The target is malonate decarboxylase holo-ACP synthase from Acinetobacter.

Target sequence: PEELTHVDLQQFEHLAERLQSISSIMKNFSGCWGYTGSFGFELATGIKTVTQHSDIDLLIRAEQPFAKTQAIELLENFQQAGLNVDIQLQLPQGGLALKEWAGKSGNVLLKRSDGAVLVDNPWT

Starting minibinder sequence: GFFFQNKDGTYQYSDEDGEYSLTVRLKNVSDDADKYLPLPYSENTLVVARFDENNKVVAYGRIEISEDDIGKIIERTVDIDGKTVTVEYRLN

The two are predicted to dock like this:
Amino acid sequence: PEELTHVDLQQFEHLAERLQSISSIMKNFSGCWGYTGSFGFELATGIKTVTQHSDIDLLIRAEQPFAKTQAIELLENFQQAGLNVDIQLQLPQGGLALKEWAGKSGNVLLKRSDGAVLVDNPWT
Amino acid sequence: GFFFQNKDGTYQYSDEDGEYSLTVRLKNVSDDADKYLPLPYSENTLVVARFDENNKVVAYGRIEISEDDIGKIIERTVDIDGKTVTVEYRLN
Repeated sequence: PEELTHVDLQQFEHLAERLQSISSIMKNFSGCWGYTGSFGFELATGIKTVTQHSDIDLLIRAEQPFAKTQAIELLENFQQAGLNVDIQLQLPQGGLALKEWAGKSGNVLLKRSDGAVLVDNPWT
Repeated sequence: GFFFQNKDGTYQYSDEDGEYSLTVRLKNVSDDADKYLPLPYSENTLVVARFDENNKVVAYGRIEISEDDIGKIIERTVDIDGKTVTVEYRLN
């Protein structure tokens, strides 16, 4: 068996603590959530090239409407924990940045496979 | 790639192509389940980290995963911070 080096363990600890902090914030959130993109791939195959990865891509499945006040609270929790994460909501109709949904604008940019559209209610 | 924490208490890790998939469940952690996180460290090493109440790592357990395990449900035990944790995994 291969022993973890002190340097490798230190980098892994920092990642593990970030992931645990995210899990704690998401503990009571309904629905599925997970990590995606190249960060998720490196977690599945080993964490050797993500030592400076500042962009953690979270995916939250939001099949039912997700209140704007919930989005604001979630972003505040991540900010208070000092976590820099990009959070995408996966809706039946497409993807929506959590920061976009938490914003004050009356419409939001819904990202679809055929392009982005502005909508008032991304669930309808 | 993907990493999901499922509602049934399992953790799922997969690459983007779906050619590797690892499902993990921790057993014997009922009072402290939220203080453990299984993480792939490398293609053949699974680390189970234990955290304190400030989400800082206080201990690790290590589990070797073999290609011979593909398609099987494997159960291992590991001692983490003086507690024996049962790790059930399935590699596809």

All structures and mutation effects described here are computed predictions, not measurements.

The first step combines F2G, L39R and K56R, and the binder is predicted to be far looser than the starting design, which remains the baseline. The variant cannot be placed reliably. Originally, binder Phe2 rests on target Thr36, and binder Leu39 on target Phe12 and Ala16. Deleting a ring and putting a charge against a nonpolar helix face are both plausible costs.

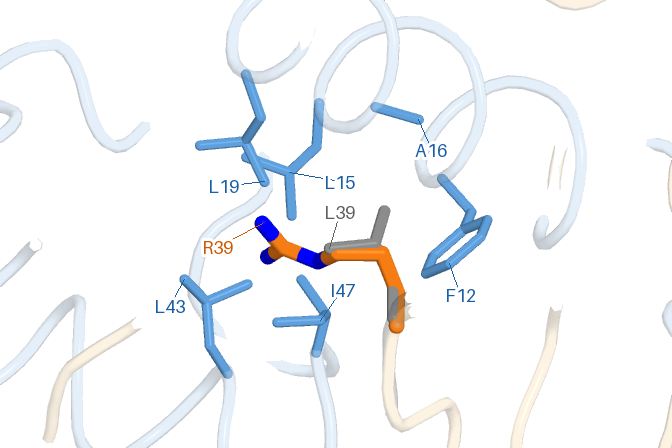
L39R is overlaid on the earlier pose near target Phe12, Ala16 and Leu19, with the old side chain gray, the new one orange and target residues blue. Each close-up shows one of several predicted models, with close polar atoms joined by dashes; some don't hold up in repeat predictions, and the text doesn't count them.

The likely effect of F2V, E16I, F51Y and K56I is much weaker predicted binding. No dependable complex emerges. In the baseline, binder Phe51 lies against target Ala16, Glu17 and Gln20, where an added hydroxyl may fit poorly, but the other mutations could equally be responsible.

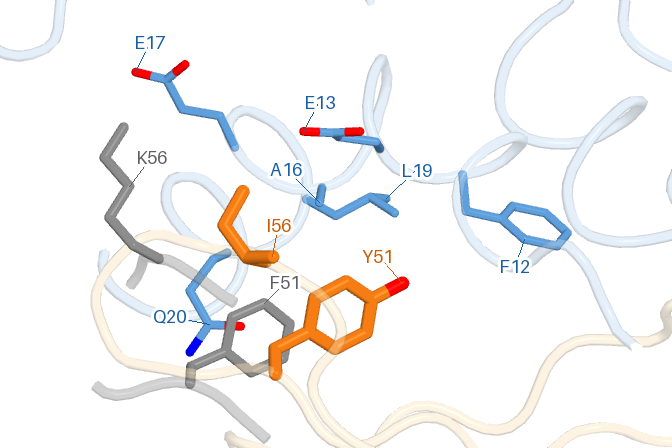
F51Y and K56I are shown with target Ala16, Glu17 and Gln20.

The model says F3A, F4M, Q5H and V47M strengthen the interface, and they enter the baseline. Binder Ala3 keeps the backbone hydrogen bond to target Tyr35, which needs no large side chain, and binder His5 preserves the contacts with target Ser23 and Trp33. Binder Met47 still meets target Phe12, now joined by binder Ala49. However, binder Met4 only grazes the target, and contacts with target Thr36 and Glu13 are lost, so the gain has no clear structural explanation.

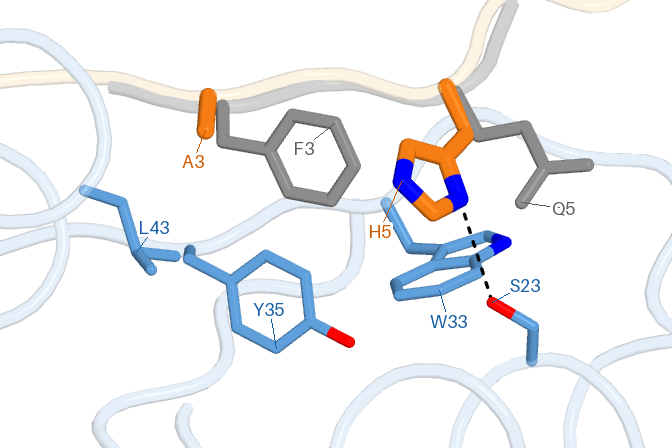
F3A and Q5H are shown with target Ser23, Trp33, Tyr35 and Leu43.

If F51M were made, binding would be expected to suffer, so it is not kept. The methionine reaches target Ala16 and Gln20 but no longer Glu17. Gains elsewhere, including a salt bridge from binder Lys56 to that glutamate, do not compensate. A flat ring probably covers this stretch of helix better than a flexible chain.

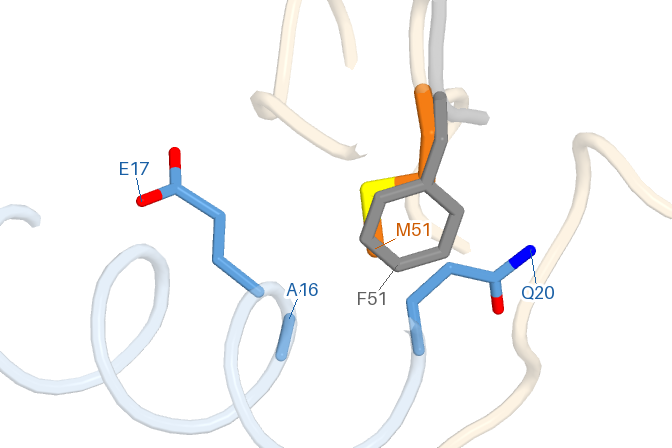
F51M is shown with target Ala16, Glu17 and Gln20.

The verdict on V57L is improved predicted binding, and it is carried forward. This binder loop residue keeps its packing on target Glu13 and Glu17 and its backbone hydrogen bond to the latter, while the longer leucine also reaches target Phe12. Covering that ring plausibly helps. Hydrogen bonds also appear from binder Asn55 to target Gln20 and between the backbones of binder His5 and target Trp33.

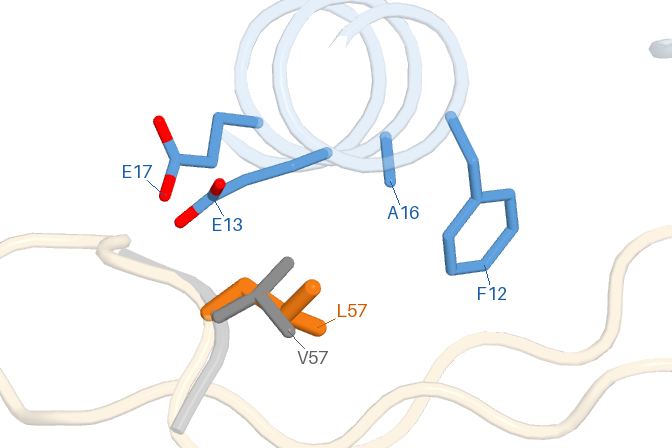
V57L is shown with target Phe12, Glu13 and Glu17.

Predicted affinity after F2M, A3F, M4F and D34S stands about level with the baseline, which is retained. Binder Phe4 spreads further over the target's strands, but binder Met2 gives up the packing on target Thr36 and Leu59, so the effects may cancel. Binder positions 3 and 34 keep their hydrogen bonds to target Tyr35 and Gln20, as befits bonds made through the backbone.

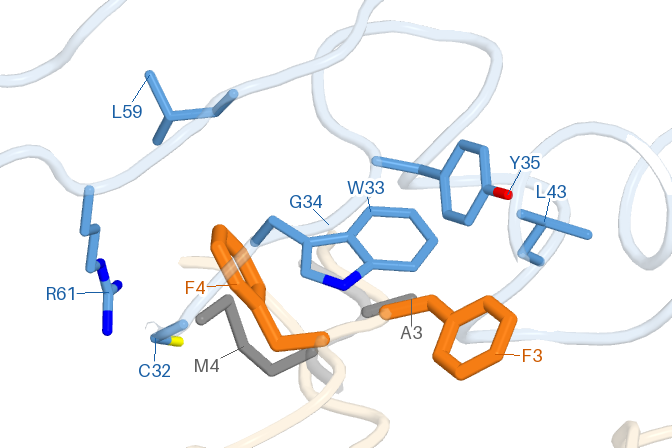
M4F and A3F are shown with target Trp33, Tyr35, Leu43 and Leu59.

With L39M, the modelled binder is looser than the baseline, and leucine stays. Both side chains touch target Phe12, Ala16 and Leu19, but methionine trades target Ile47 for Leu15. Leucine's branched tip may better bridge the target's helix and the neighbouring loop.

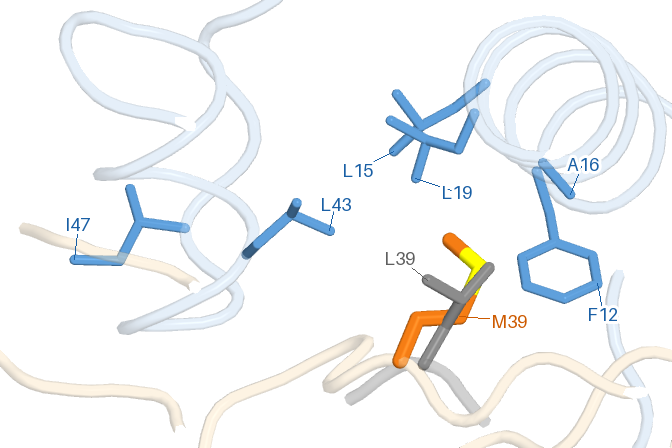
L39M is shown with target Phe12, Leu15, Leu19 and Ile47.

The expected effect of E43T, N55L, K56F and R62H is that binding gets much weaker, and the step is discarded. The binder's placement becomes uncertain. Leucine cannot reproduce side-chain hydrogen bonds from binder Asn55 to target Gln20 and Ser24, which is one possible cause.

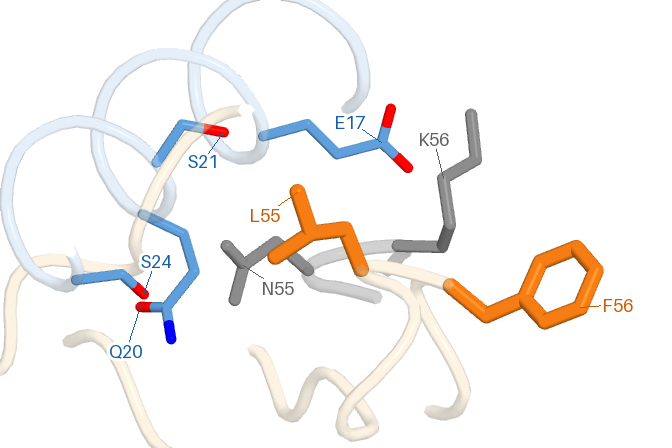
N55L and K56F are overlaid on the earlier pose near target Glu17, Gln20 and Ser24.

The model says K35Y, L37F and R62K greatly weaken the interface, so the baseline holds. Binder Phe37 meets target Leu19 as leucine does, and binder Tyr35 remains marginal. Binder position 62 shifts its hydrogen bond from the backbone of target Glu2 to Pro1, and binder Asn55 loses its bond to target Gln20. These modest changes do not explain so large a drop.

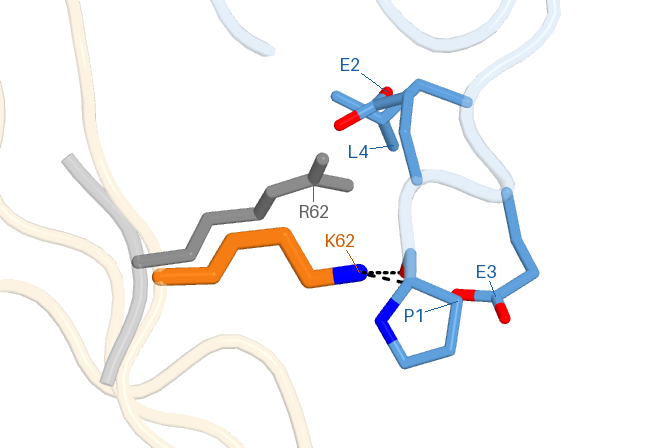
R62K is shown with target Pro1, Glu2, Glu3 and Leu4.

If L37I, L39I and K56Q were made, predicted binding would be compromised, and none is adopted. Binder Ile37 adds contact with target Gln20, but binder Ile39 misses target Ile47 and binder Gln56 only brushes target Glu17. Binder His5 also loses its backbone bond to target Trp33. The missing Ile47 contact echoes L39M, though it is not isolated here.

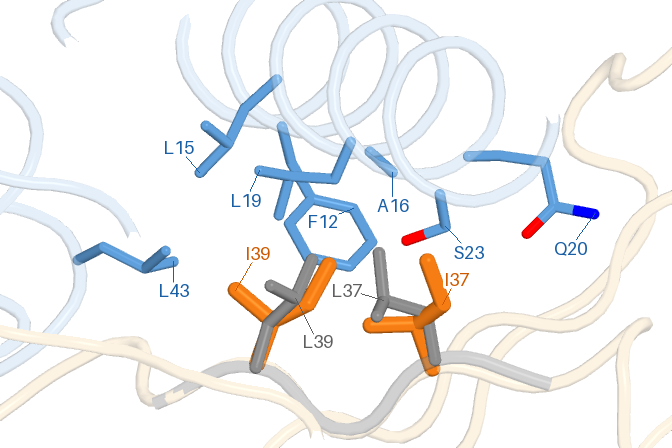
L39I and L37I are shown with target Phe12, Ala16, Leu19 and Gln20.

The computed verdict on L37W, E43M and A49L is sharply reduced binding, leaving the baseline unchanged. There is no trustworthy pose to inspect. Binder Leu37 and Ala49 face target Leu19 and Phe12 respectively, so enlarging both could crowd the helix away from the binder's strands.

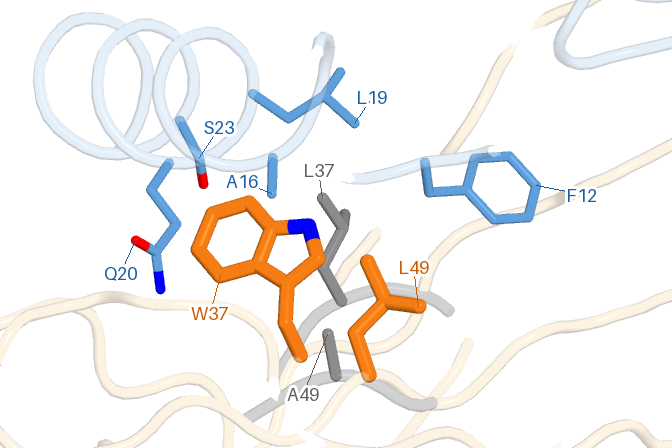
L37W and A49L are shown with target Phe12, Ala16 and Leu19.

Modelled affinity after Y13R, D34N, N55H and K56S falls far below the baseline, and the set is dropped. The binding geometry is unresolved. The mutations put a charge where binder Tyr13 meets target Ala44 and alter the binder loop facing target Glu17, Gln20 and Ser24. Histidine may not match asparagine's hydrogen-bonding geometry there.

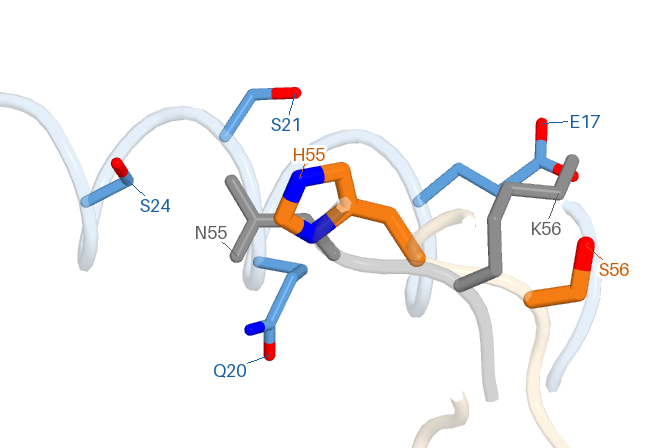
N55H and K56S are shown with target Glu17, Gln20 and Ser24.

D34Q, F51T and K56H give a binder predicted to be looser than the baseline, and are set aside. Binder Gln34 keeps the backbone bond to target Gln20. Binder Thr51 also hydrogen-bonds to that glutamine but abandons target Ala16 and Glu17, and binder His56 and Leu57 ease off Glu17 too. As with F51M, reduced coverage of the helix seems costly, even with a new polar contact.

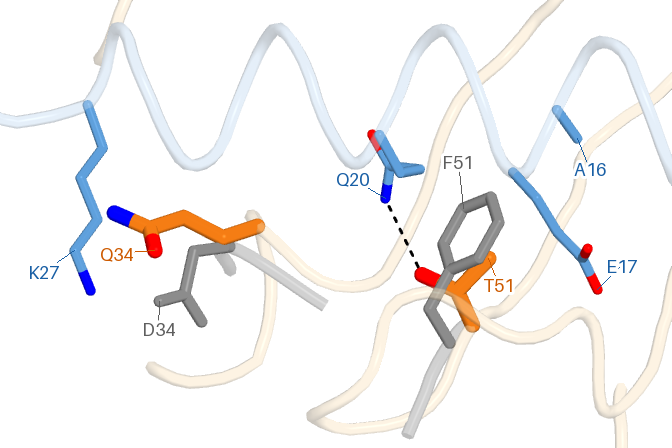
F51T and D34Q are shown with target Ala16, Glu17 and Gln20.

The likely effect of A3R, M4N and F51D is far weaker modelled binding, so they go no further. The prediction settles on no reliable arrangement. All three make nonpolar contact residues polar or charged: binder position 3 faces target Tyr35 and Leu43, position 4 faces target Trp33, and an aspartate at position 51 could repel target Glu17.

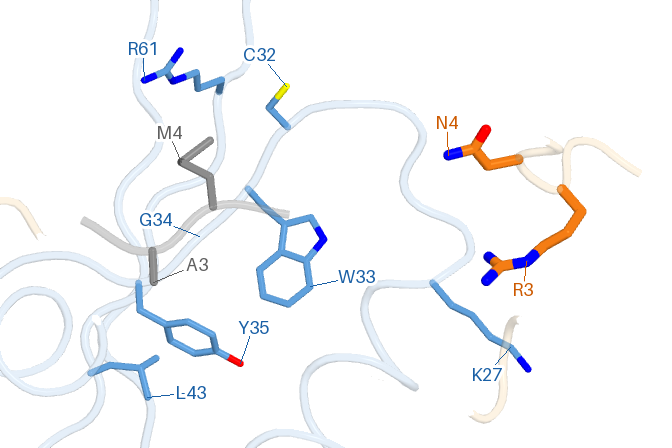
A3R and M4N are overlaid on the earlier pose near target Trp33, Tyr35 and Leu43.

The model says H5I, L37V, P40L and Y41E severely weaken the interface, and the baseline stands. The variant's position is in doubt. In the baseline, binder Pro40 and Tyr41 bond backbone to backbone with the target loop at Ile47 and Lys48, while the tyrosine also packs there and on target Leu4. Glutamate probably covers that surface poorly, though the mutations cannot be separated.

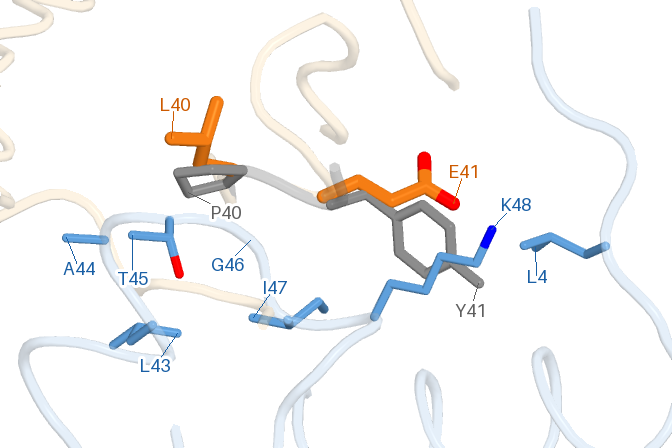
Y41E and P40L are overlaid on the earlier pose near target Leu4, Ile47 and Lys48.

If F2Y, M47V and R62K were made, binding would be expected to improve, and this variant becomes the baseline. Binder Tyr2 keeps target Thr36, leaves Leu59, and gains Gly40, Phe41 and a backbone hydrogen bond with Tyr35. Binder Val47 still touches target Phe12, and binder Lys62 still bonds to the backbone of target Glu2. Better strand pairing may outweigh some lost packing at binder Leu39 and Tyr60, but no single mutation can be credited.

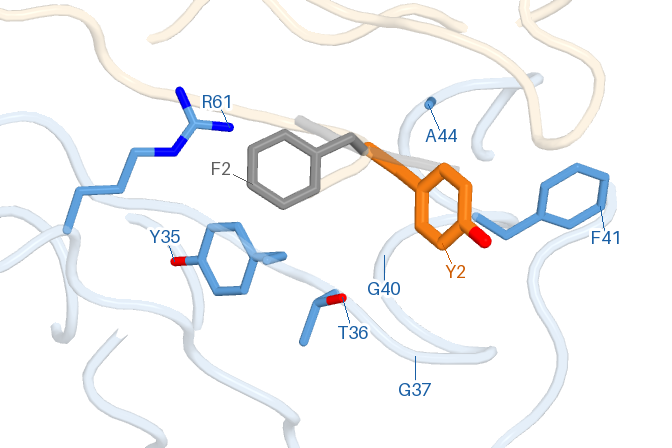
F2Y is shown with target Tyr35, Thr36, Gly40 and Phe41.

The verdict on H5Y, Y20L, Y60R and K62R is greatly reduced predicted binding, and they are not retained. Binder Tyr5 adds contact with target Tyr35 while binder Ala3 stops packing there, suggesting competition for space. Binder Arg60 gains a salt bridge to target Glu13 but leaves Phe12, possibly a poor trade for aromatic packing. Binder position 20 makes no consistent contact either way.

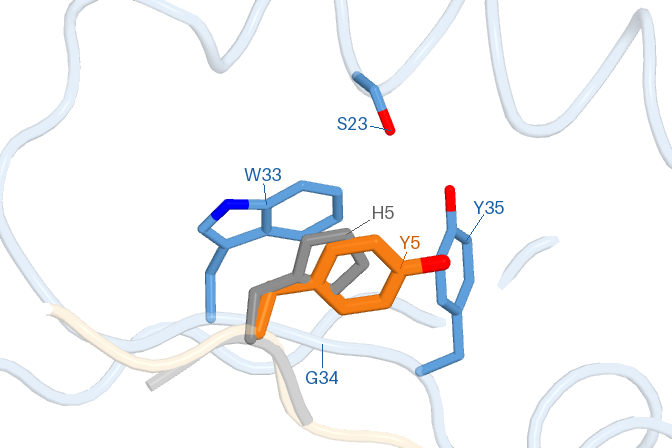
H5Y is shown with target Ser23, Trp33 and Tyr35.

Computed affinity after K7A, Y13F, Y41P and E64T stands below the baseline, which is kept. The binder shifts, and its Pro41 engages target Phe41 instead of Leu4, Ile47 and Lys48. Binder Ala7 and Phe13 make only glancing contact, and binder Tyr2 loses its backbone bond to target Tyr35. Proline lacks both an aromatic ring and a backbone NH, which may undo the pairing with the target loop.

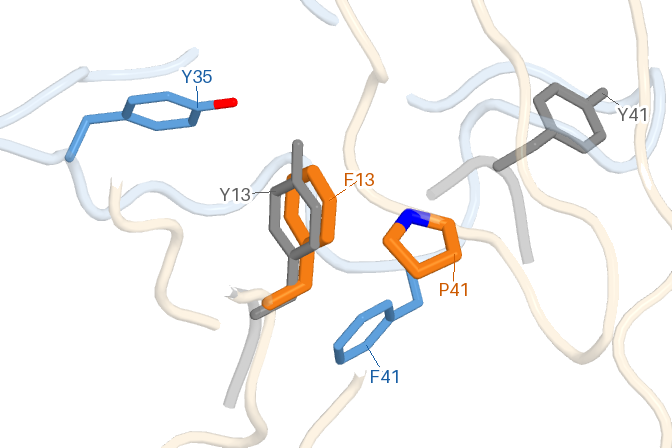
Y41P and Y13F are shown with target Tyr35 and Phe41, with the old binder overlaid on the new pose.

The best design carries F2Y, F3A, F4M, Q5H, V57L and R62K. Its interface is confidently modelled, and it is predicted to bind far better than the start.

Final sequence: GYAMHNKDGTYQYSDEDGEYSLTVRLKNVSDDADKYLPLPYSENTLVVARFDENNKLVAYGKIEISEDDIGKIIERTVDIDGKTVTVEYRLN

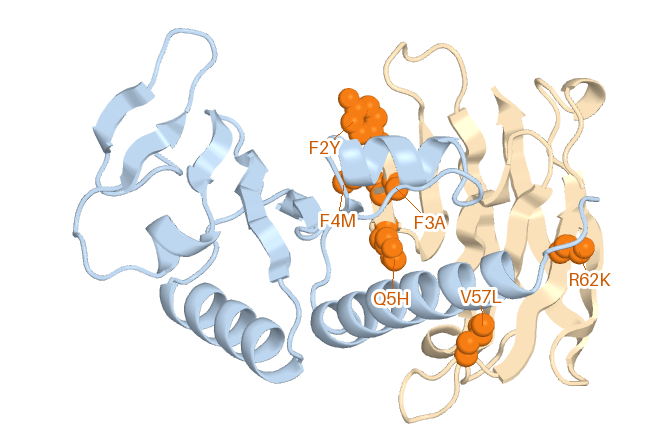
The whole final complex shows the target in pale blue, the binder in pale orange and side chains that differ from the start as orange spheres.

The predictions favor a binder that covers the target helix from Phe12 to Gln20 with well-fitted nonpolar side chains. The firmest evidence, from single mutations, supports binder Leu39, Phe51 and Leu57. Combined mutations more tentatively support keeping binder Leu37 against target Leu19, binder Tyr60 against target Leu9 and Phe12, and binder Asn55 as a polar partner for target Gln20 and Ser24.

They also favor backbone pairing in two places. Binder positions 2 to 5 run along target Trp33 to Tyr35, with an aromatic residue apparently preferred at 2, some latitude among nonpolar residues at 3 and 4, and histidine accommodated at 5. Binder Pro40 and Tyr41 hold the target loop at Ile47 and Lys48. Variants that put charges at the nonpolar contacts, enlarge binder position 37, or replace binder Tyr41 or Asn55 all fare worse in the predictions, although always alongside other mutations. A new salt bridge or hydrogen bond does not appear to repay lost packing on the helix.